Substitutions in a minibinder against a FAS1-like dehydratase domain-containing protein

The site on this FAS1-like dehydratase domain-containing protein poses a mixed chemical problem. A strand offers backbone groups for hydrogen bonding, while the surface around it mingles nonpolar side chains with polar and charged ones. A binder, here 66 residues long, has to cover the former without leaving the latter buried and unpaired. All structures and binding effects described here are computed, and none has been measured in a laboratory.

Target sequence: MTVTVRETVPAIVEKVGCHYIPPHDYEVGREQIREFARSVHDDHPAHRLETAAAGLGYSTLIAPVTFVSVIGTRLLPELFAHLLIGYSVSDVLHTDQQILLRRPLRVGDRVSSDLCLESFRQSAGSDVMVTSNTVTDKEGIEVITCRTTFVARTGGYTDPAIATALRNLMRS

Starting binder: MIEVEAEGEVDAEVYARAFFAQRGLEPAFLDLVRRFYPGKRPVLVISSEKLSPDEPLYTIRVRAVD

Modelled complex:
């Protein structure tokens, strides 16, 4: 009798190195910048006052660096549906994030996201997934690169009803 | 509120708020950390460095400490 050496390979492994580009651009709005800056208590006047942004050489309000969180959070359902297959957003812990800013986002920017599953590893009872979002403007120039690490328990499942409830809270 | 640490000159509270910018996310996140790392407390470590004069890199990490 031969012991099978082939382990069950999680379906997500076939997505390593794959990209998904959501079909809808995100347009950066003036009031979205103001509301976000207020909500995170970012007092920099260039996020609220056109004249302050002009004093820094920008023709419009500029978004805080942290504004990329708004874009990334809106894309979580598509990230899990297309790349992190087999996982639910409610089953993972968001442990690390790196944000490289090439330039500030500005009012009127229309940006696209290129999502990539960069790696998948299983270690010590955990599944570790590293993803990236490369955010580009309409000219194809990179504005932001955001890299995020998610950790899940290997073989851990959340009750579907509970997972749905958590997803609804996270979308509210 | 999650404990927040800064490495370098960064406004860690702003970054922590942005990390949890959706309603209700922090309690669920803390529950997940407690399940992944029982008996430990979560700390959100936020750092900033410049890769070039105009290209800052920001890093946000979750640490579980005793």

In the starting model, the binder's third strand pairs with the target strand from Thr95 to Leu101. Its first helix lies against target Val40 and Thr66, and its second covers target Leu93. Each variant is made from and compared with the reference, the best design so far. Target residues are labelled as such, and all others are the binder's.

1. P56T replaces a third-strand proline that rests against target Leu101 and shares a backbone hydrogen bond with it. The variant behaves as a greatly improved binder in the prediction and becomes the reference. Thr56 keeps the bond, and Tyr58 takes over the packing. Threonine's preference for extended backbones may suit the paired strand.

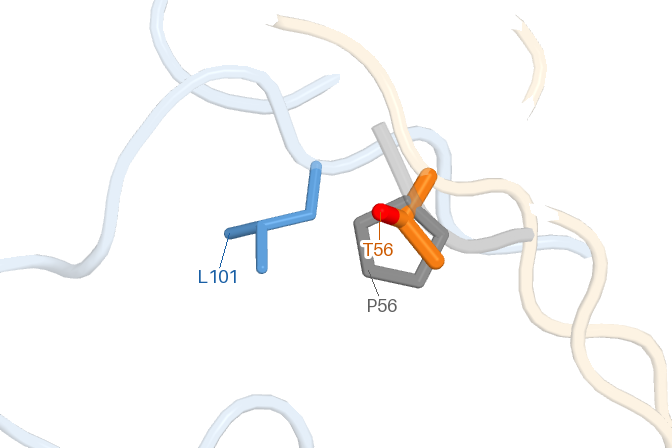
P56T beside target Leu101, with the old side chain in gray, the new one in orange and the target in blue. Throughout, dashed lines are the polar contacts of just the one model drawn; the discussion ignores those that don't recur across predictions.

2. R23N/F29Y changes Arg23 in the first helix and Phe29 in the second. Both graze target His94, and Phe29 also brushes target Leu93. The pair appears detrimental to predicted binding. The binder shifts, Asn23 bonds to the backbone of target Thr73, and Tyr15 leaves target Val65 and Thr66. The new bond probably cannot repay the lost packing.

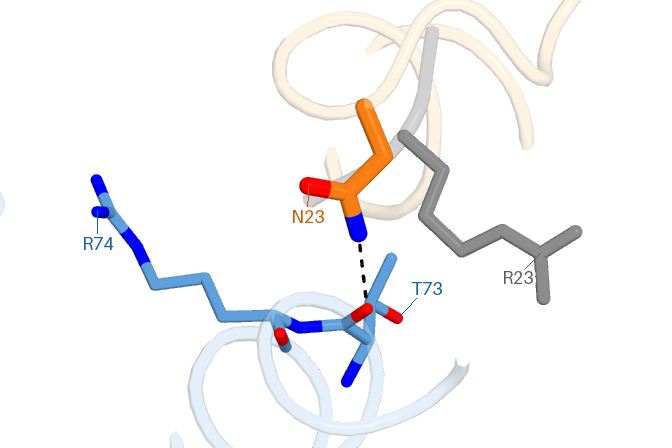
R23N near target Thr73 and Arg74, with the old binder laid onto the new pose.

3. V62L enlarges a third-strand residue in light contact with target Thr95 and Asp96. The thing to know about V62L is that it weakens the modelled interaction. Leu62 reaches target Leu93 and Thr95, but the binder moves and Arg17 loses its bond to the backbone of target Val40. The local gain seems to come at the first helix's expense.

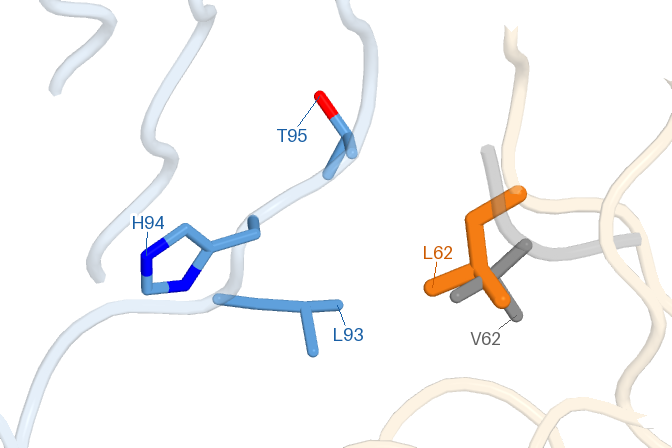
V62L with target Leu93, His94 and Thr95, the old binder superimposed on the new pose.

4. Y15F/F29Y/V62L removes the hydroxyl of first-helix Tyr15, which sits on target Val65 and Thr66, and alters two residues that skim the target strand. In a word, the prediction is worse. Tyr29 bonds to the backbone of target His94 and Leu62 meets target Leu93, but Phe15 leaves its patch as the pose changes. Displacement of the first helix may again be the cost.

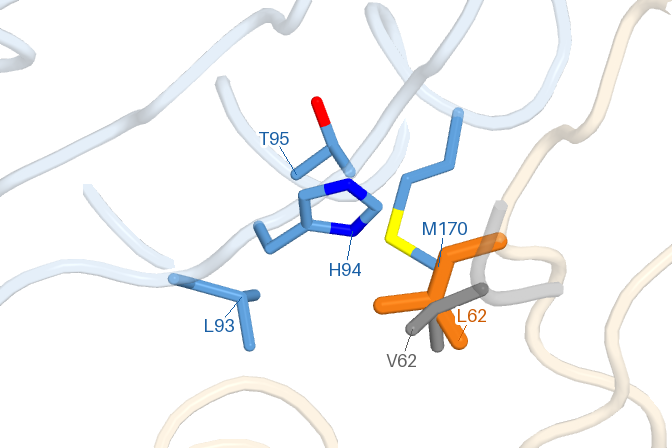
V62L among target Leu93, His94, Thr95 and Met170, with the old binder overlaid on the new pose.

5. Y15F alone takes the hydroxyl from the ring lying against target Val65 and Thr66. With this substitution, affinity is expected to fall sharply. The binder repositions, Phe15 has no lasting contact, and Val14 loses target Val40 and Asp42. In this reference the hydroxyl may help settle the pose, although no hydrogen bond is seen to explain it.

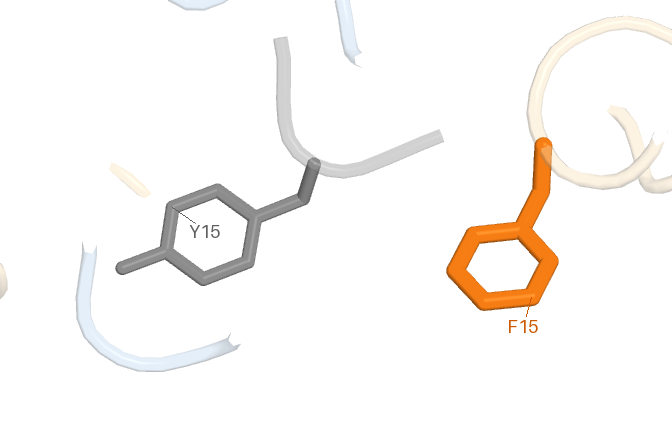
Y15F, with the old binder laid onto the new pose and no target residue close enough to draw.

6. Y15K/R23L replaces the same ring on target Val65 and Thr66, along with the arginine bordering target His94. The variant behaves as a compromised binder in the model. Neither new side chain holds a contact, and Val14 and Arg17 release target Val40. A flexible, charged lysine is probably a poor substitute for an aromatic ring here.

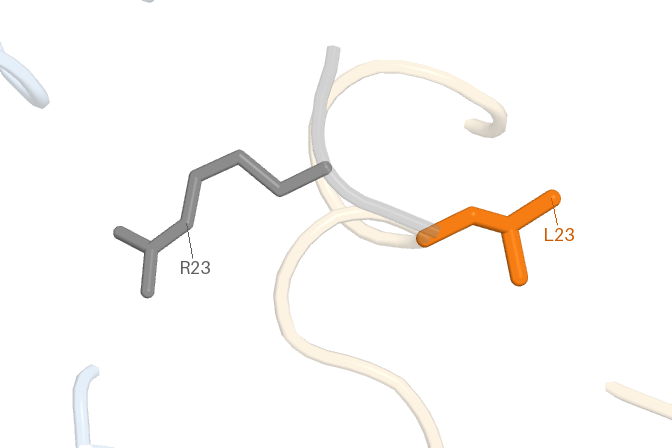
R23L, with the old binder overlaid on the new pose and no target residue within drawing range.

7. F29Q/T56F exchanges the ring that brushes target Leu93 and His94 and the threonine paired with target Leu101. The combination appears unfavorable to computed binding. Gln29 bonds to the backbone of target Val92 and His94, and Phe56 preserves the strand pairing. These contacts do not explain the decline.

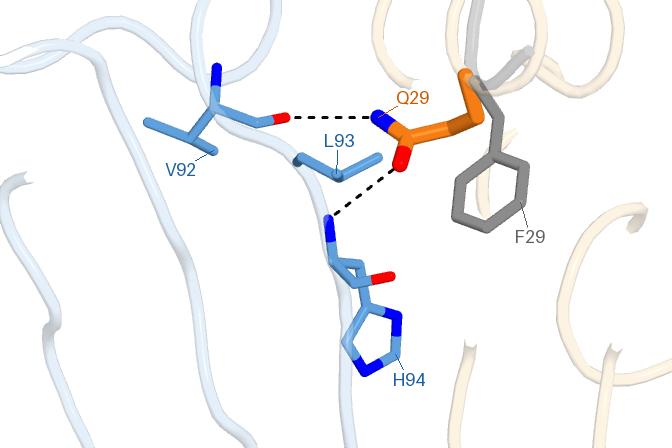
F29Q beside target Val92, Leu93 and His94, the old binder superimposed on the new pose.

8. A18M/I60N alters first-helix Ala18, which touches target Thr66, and third-strand Ile60, whose backbone pairs with target Gln97. The main point is that the predicted interaction weakens greatly. Asn60 adds a bond to target Gln97, but Val14 loses target Val40 and Asp42, and Tyr15 loses target Val65. Methionine may unseat the helix, or asparagine may support the strand poorly.

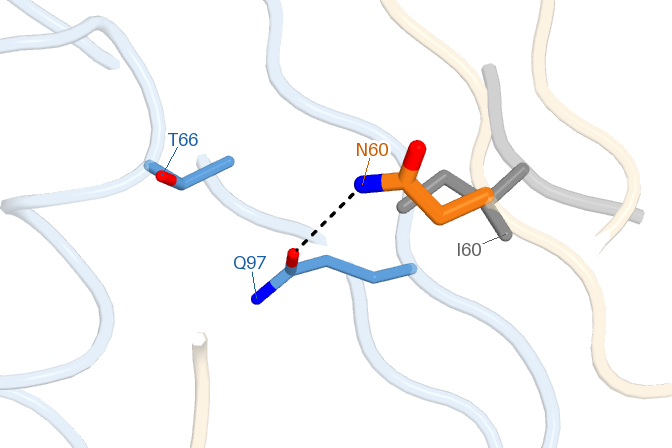
I60N with target Thr66 and Gln97.

9. R23N/L25G/F29Y changes the two residues grazing target His94 together with Leu25, a loop residue with no stable target contact. The short verdict on predicted binding is far better, and this becomes the reference. Asn23 hydrogen bonds to target His94, Tyr29 to that residue's backbone, and Tyr15 to target Gln97. Only L25G separates this from variant 2, so glycine makes the difference in this combination, perhaps by letting the loop turn so that both helices sit well.

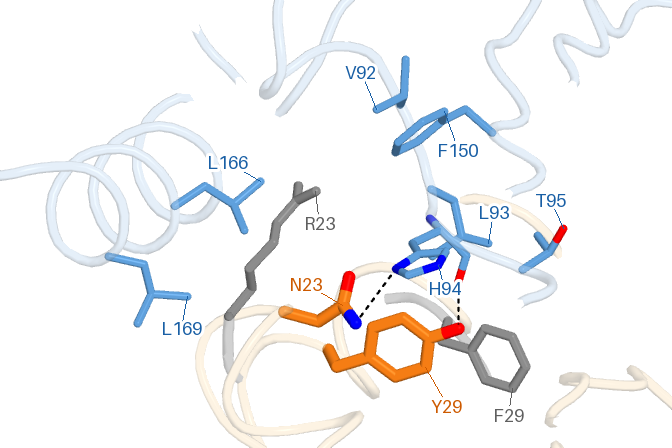
R23N and F29Y with target residues including Val92, Leu93, His94 and Thr95.

10. V14Y/Y58W enlarges first-helix Val14, on target Val40 and Asp42, and third-strand Tyr58, on target Val65 and Leu101. Given these substitutions, affinity is predicted to decrease. Trp58 keeps the same partners and Tyr14 bonds to target Asp42 and Thr66, but the bonds from Tyr15 to target Gln97 and from Arg17 to target His41 disappear. The added bulk may disturb the helix's fit.

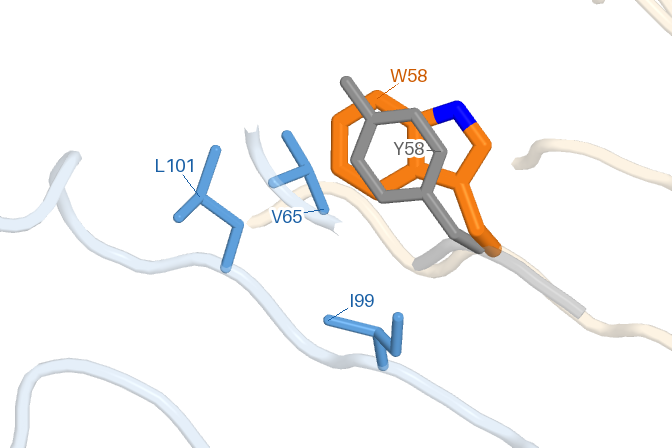
Y58W beside target Val65, Ile99 and Leu101.

11. A18E/I60T replaces the alanine against target Thr66 and the isoleucine that pairs with and leans on target Gln97. The variant behaves as the reference's equal in the calculation and is not retained. Glu18 bonds to target Ser69 and Gln97, while Tyr15 loses its bond to the latter and Thr60 keeps only the backbone pairing. Gains and losses plausibly cancel.

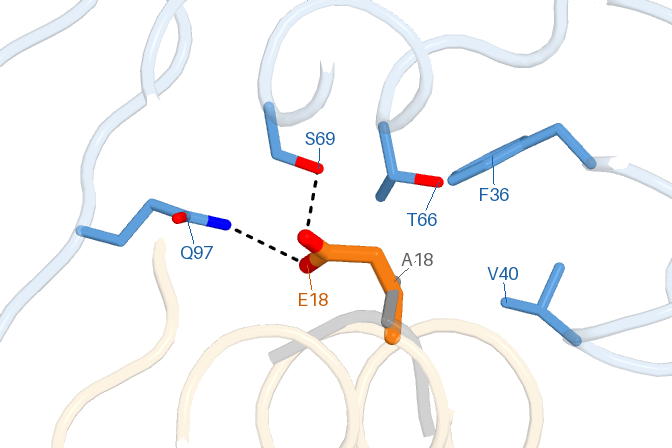
A18E among target Phe36, Val40, Thr66, Ser69 and Gln97.

12. Y15F/E55I/V62L changes Tyr15, bonded to target Gln97, third-strand Glu55, salt-bridged to target Arg102, and Val62, paired with target Thr95. The set appears highly detrimental to predicted binding. Ile55 still touches target Leu100 but cannot form the bridge, and Arg17 loses target Val40 and His41 as the binder shifts. Losing the charge pair may loosen that end of the strand.

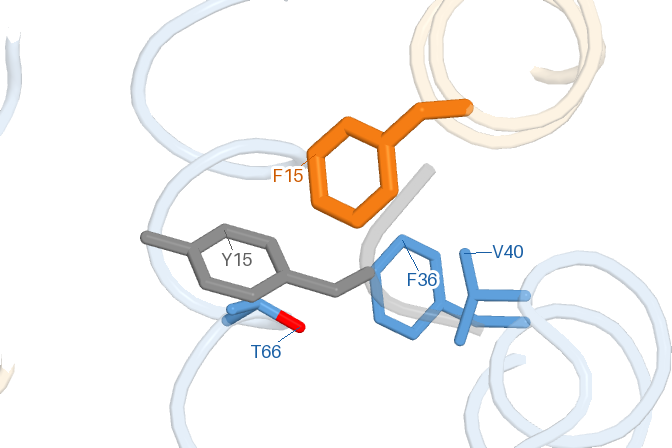
Y15F near target Phe36, Val40 and Thr66, with the old binder laid onto the new pose.

13. Y29R/D54P/T59S replaces Tyr29, which covers target Leu93 and bonds to target His94, plus loop residue Asp54 and strand residue Thr59, both at the fringe of the target strand. What matters is that the modelled interaction becomes much weaker. Arg29 merely grazes target His94, while Pro54 and Ser59 stay peripheral. Loss of the tyrosine is a likely cause, though the other substitutions could affect the fold.

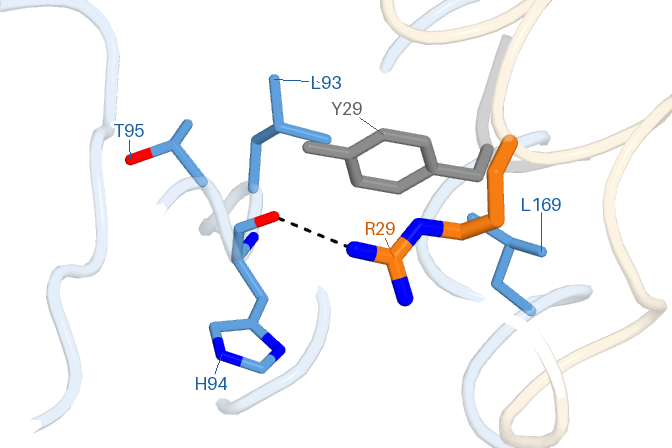
Y29R with target Leu93, His94, Thr95 and Leu169.

14. D54E lengthens the loop acid that skims target Leu101 and Arg102. In a word, the predicted effect is neutral, and the reference stands. Glu54 remains marginal, and Tyr15 loses its bond to target Gln97 without evident cost. Keeping the same charge at the rim probably changes little.

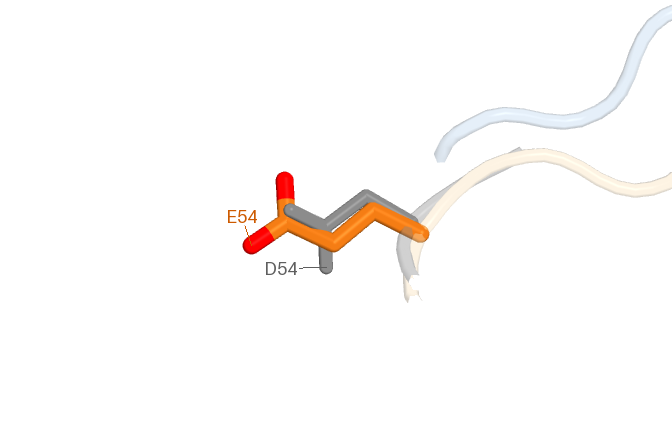
D54E, with no target residue near enough to draw.

15. Y15F/V62L alters Tyr15, which contacts target Thr66, Gln97 and Ile99, and Val62, backbone-bonded to target Thr95. With this pair, affinity is expected to increase, and the variant becomes the reference. Phe15 settles on target Val65 and Thr66, and Leu62 adds packing against target Thr95. Both substitutions fare poorly in variants 3 to 5, so Asn23 and Gly25 may now hold a pose that accommodates them. Variant 12 differs only by E55I, which ties its large loss to that substitution.

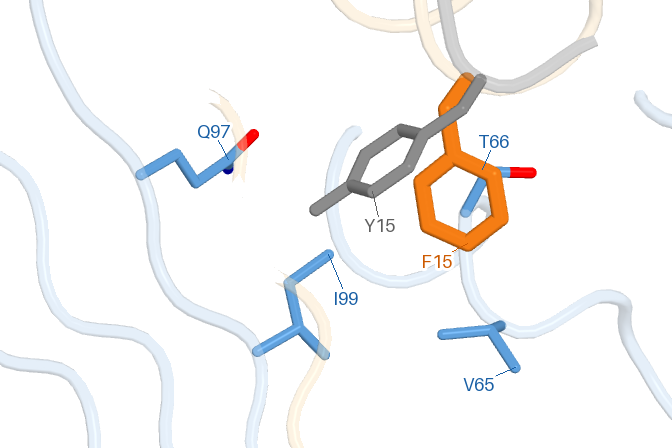
Y15F among target Val65, Thr66, Gln97 and Ile99.

16. Y37F removes the hydroxyl from a loop residue lying against target Leu93. The variant behaves as an equivalent binder in the prediction and is not carried forward. Phe37 keeps that contact and also reaches target Leu166, suggesting that the ring does the work.

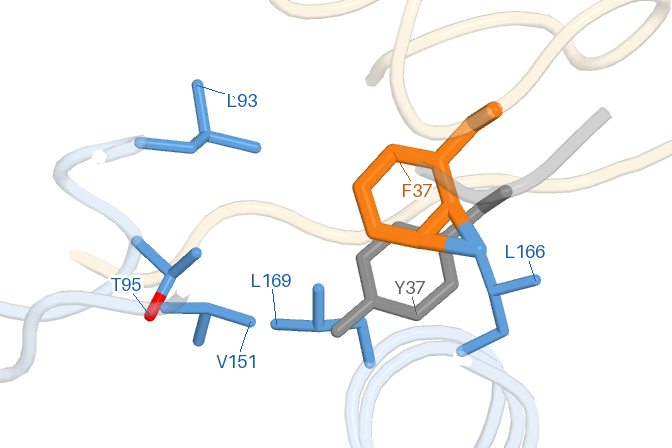
Y37F with target Leu93, Thr95, Val151, Leu166 and Leu169.

17. E55P replaces the glutamate that touches target Leu100 and pairs with the charge of target Arg102. It appears harmful to computed binding. Pro55 contacts both residues but forms no salt bridge. Since isoleucine also fares poorly here, the missing charge is the simplest explanation.

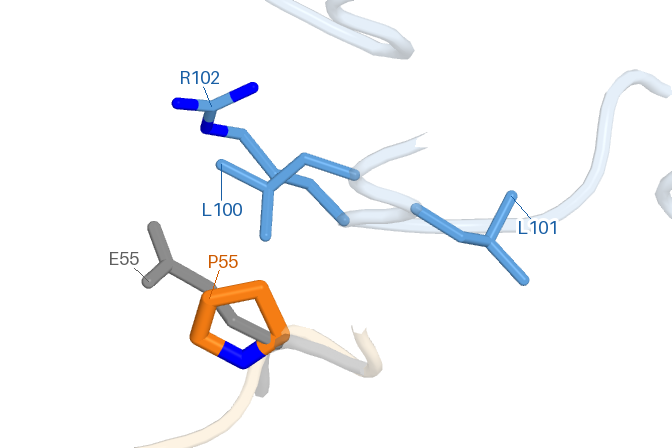
E55P beside target Leu100, Leu101 and Arg102.

18. V14P/N23R changes the valine on target Val40 and Asp42 and the asparagine bonded to target His94. The point to note is that the predicted interaction stays about the same, so the reference holds. Pro14 keeps the valine's partners, and Arg23 lies against target His94 while bonding to the backbone of target Val89 and Val92. One set of polar contacts seems to stand in for another.

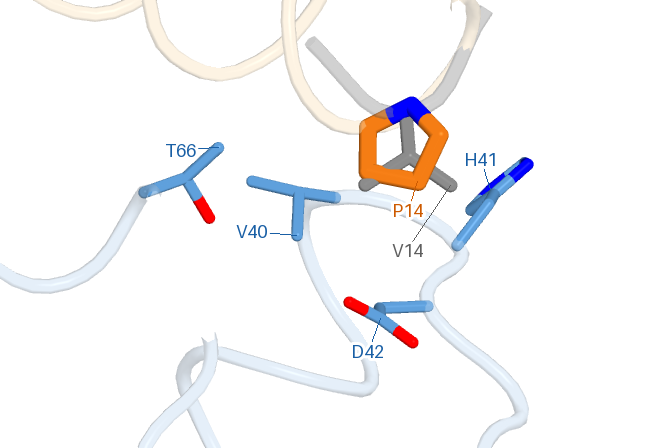
V14P with target Val40, His41, Asp42 and Thr66.

19. L51F/L62E/R63Q alters second-strand Leu51, which brushes target Leu100, Leu62 on target Thr95, and Arg63, which has no persistent target contact. Summed up in a word, the prediction is worse. Phe51 rests on target Leu100 and Glu62 keeps the leucine's contacts, while Gln22 leaves target His94. Adding an acid and removing a base near target Asp96 may be unfavorable, but no substitution is isolated.

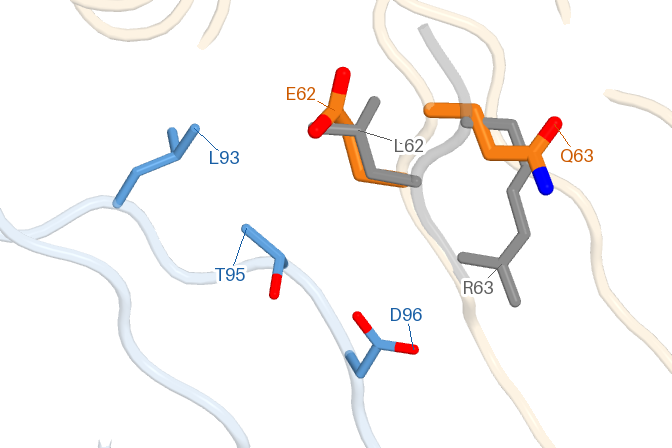
L62E and R63Q near target Leu93, Thr95 and Asp96.

The best design overall is variant 15. It carries Y15F/R23N/L25G/F29Y/P56T/V62L and is predicted to bind far better than the start.

Final binder: MIEVEAEGEVDAEVFARAFFAQNGGEPAYLDLVRRFYPGKRPVLVISSEKLSPDETLYTIRLRAVD

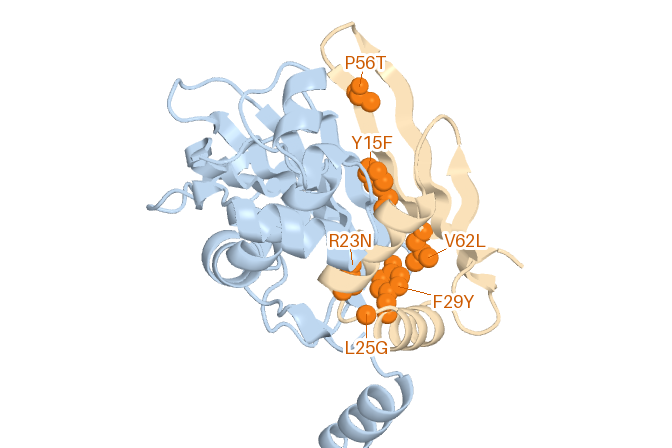
The final complex, with the target in pale blue, the binder in pale orange and side chains that differ from the start as orange spheres.

The predictions favor a binder that pairs the backbones of positions 56, 58, 60 and 62 with target Leu101, Ile99, Gln97 and Thr95. Along that strand they prefer threonine to proline at 56, and they favor glutamate at 55, opposite target Arg102. Target Leu93 is covered by Tyr29, Leu32, Val33, Phe36 and either aromatic ring tested at 37, with Tyr29 also bonding to the target backbone. The first helix does best with a compact residue at 14, an aromatic ring at 15 and a polar residue at 23, while Arg17 engages target Val40 and His41.

Context matters too. Asn23 and Tyr29 together pay off only with glycine at 25, and Phe15 and Leu62 help only once all three are present. The models argue against giving up the salt bridge at 55. Less certainly, because these substitutions come in groups, they also disfavor nonaromatic residues at 15 or 29, extra bulk at 14 and 58, methionine at 18 with asparagine at 60, and an acid at 62. New local contacts tend to bring no predicted benefit when the first helix loses its seat on the target.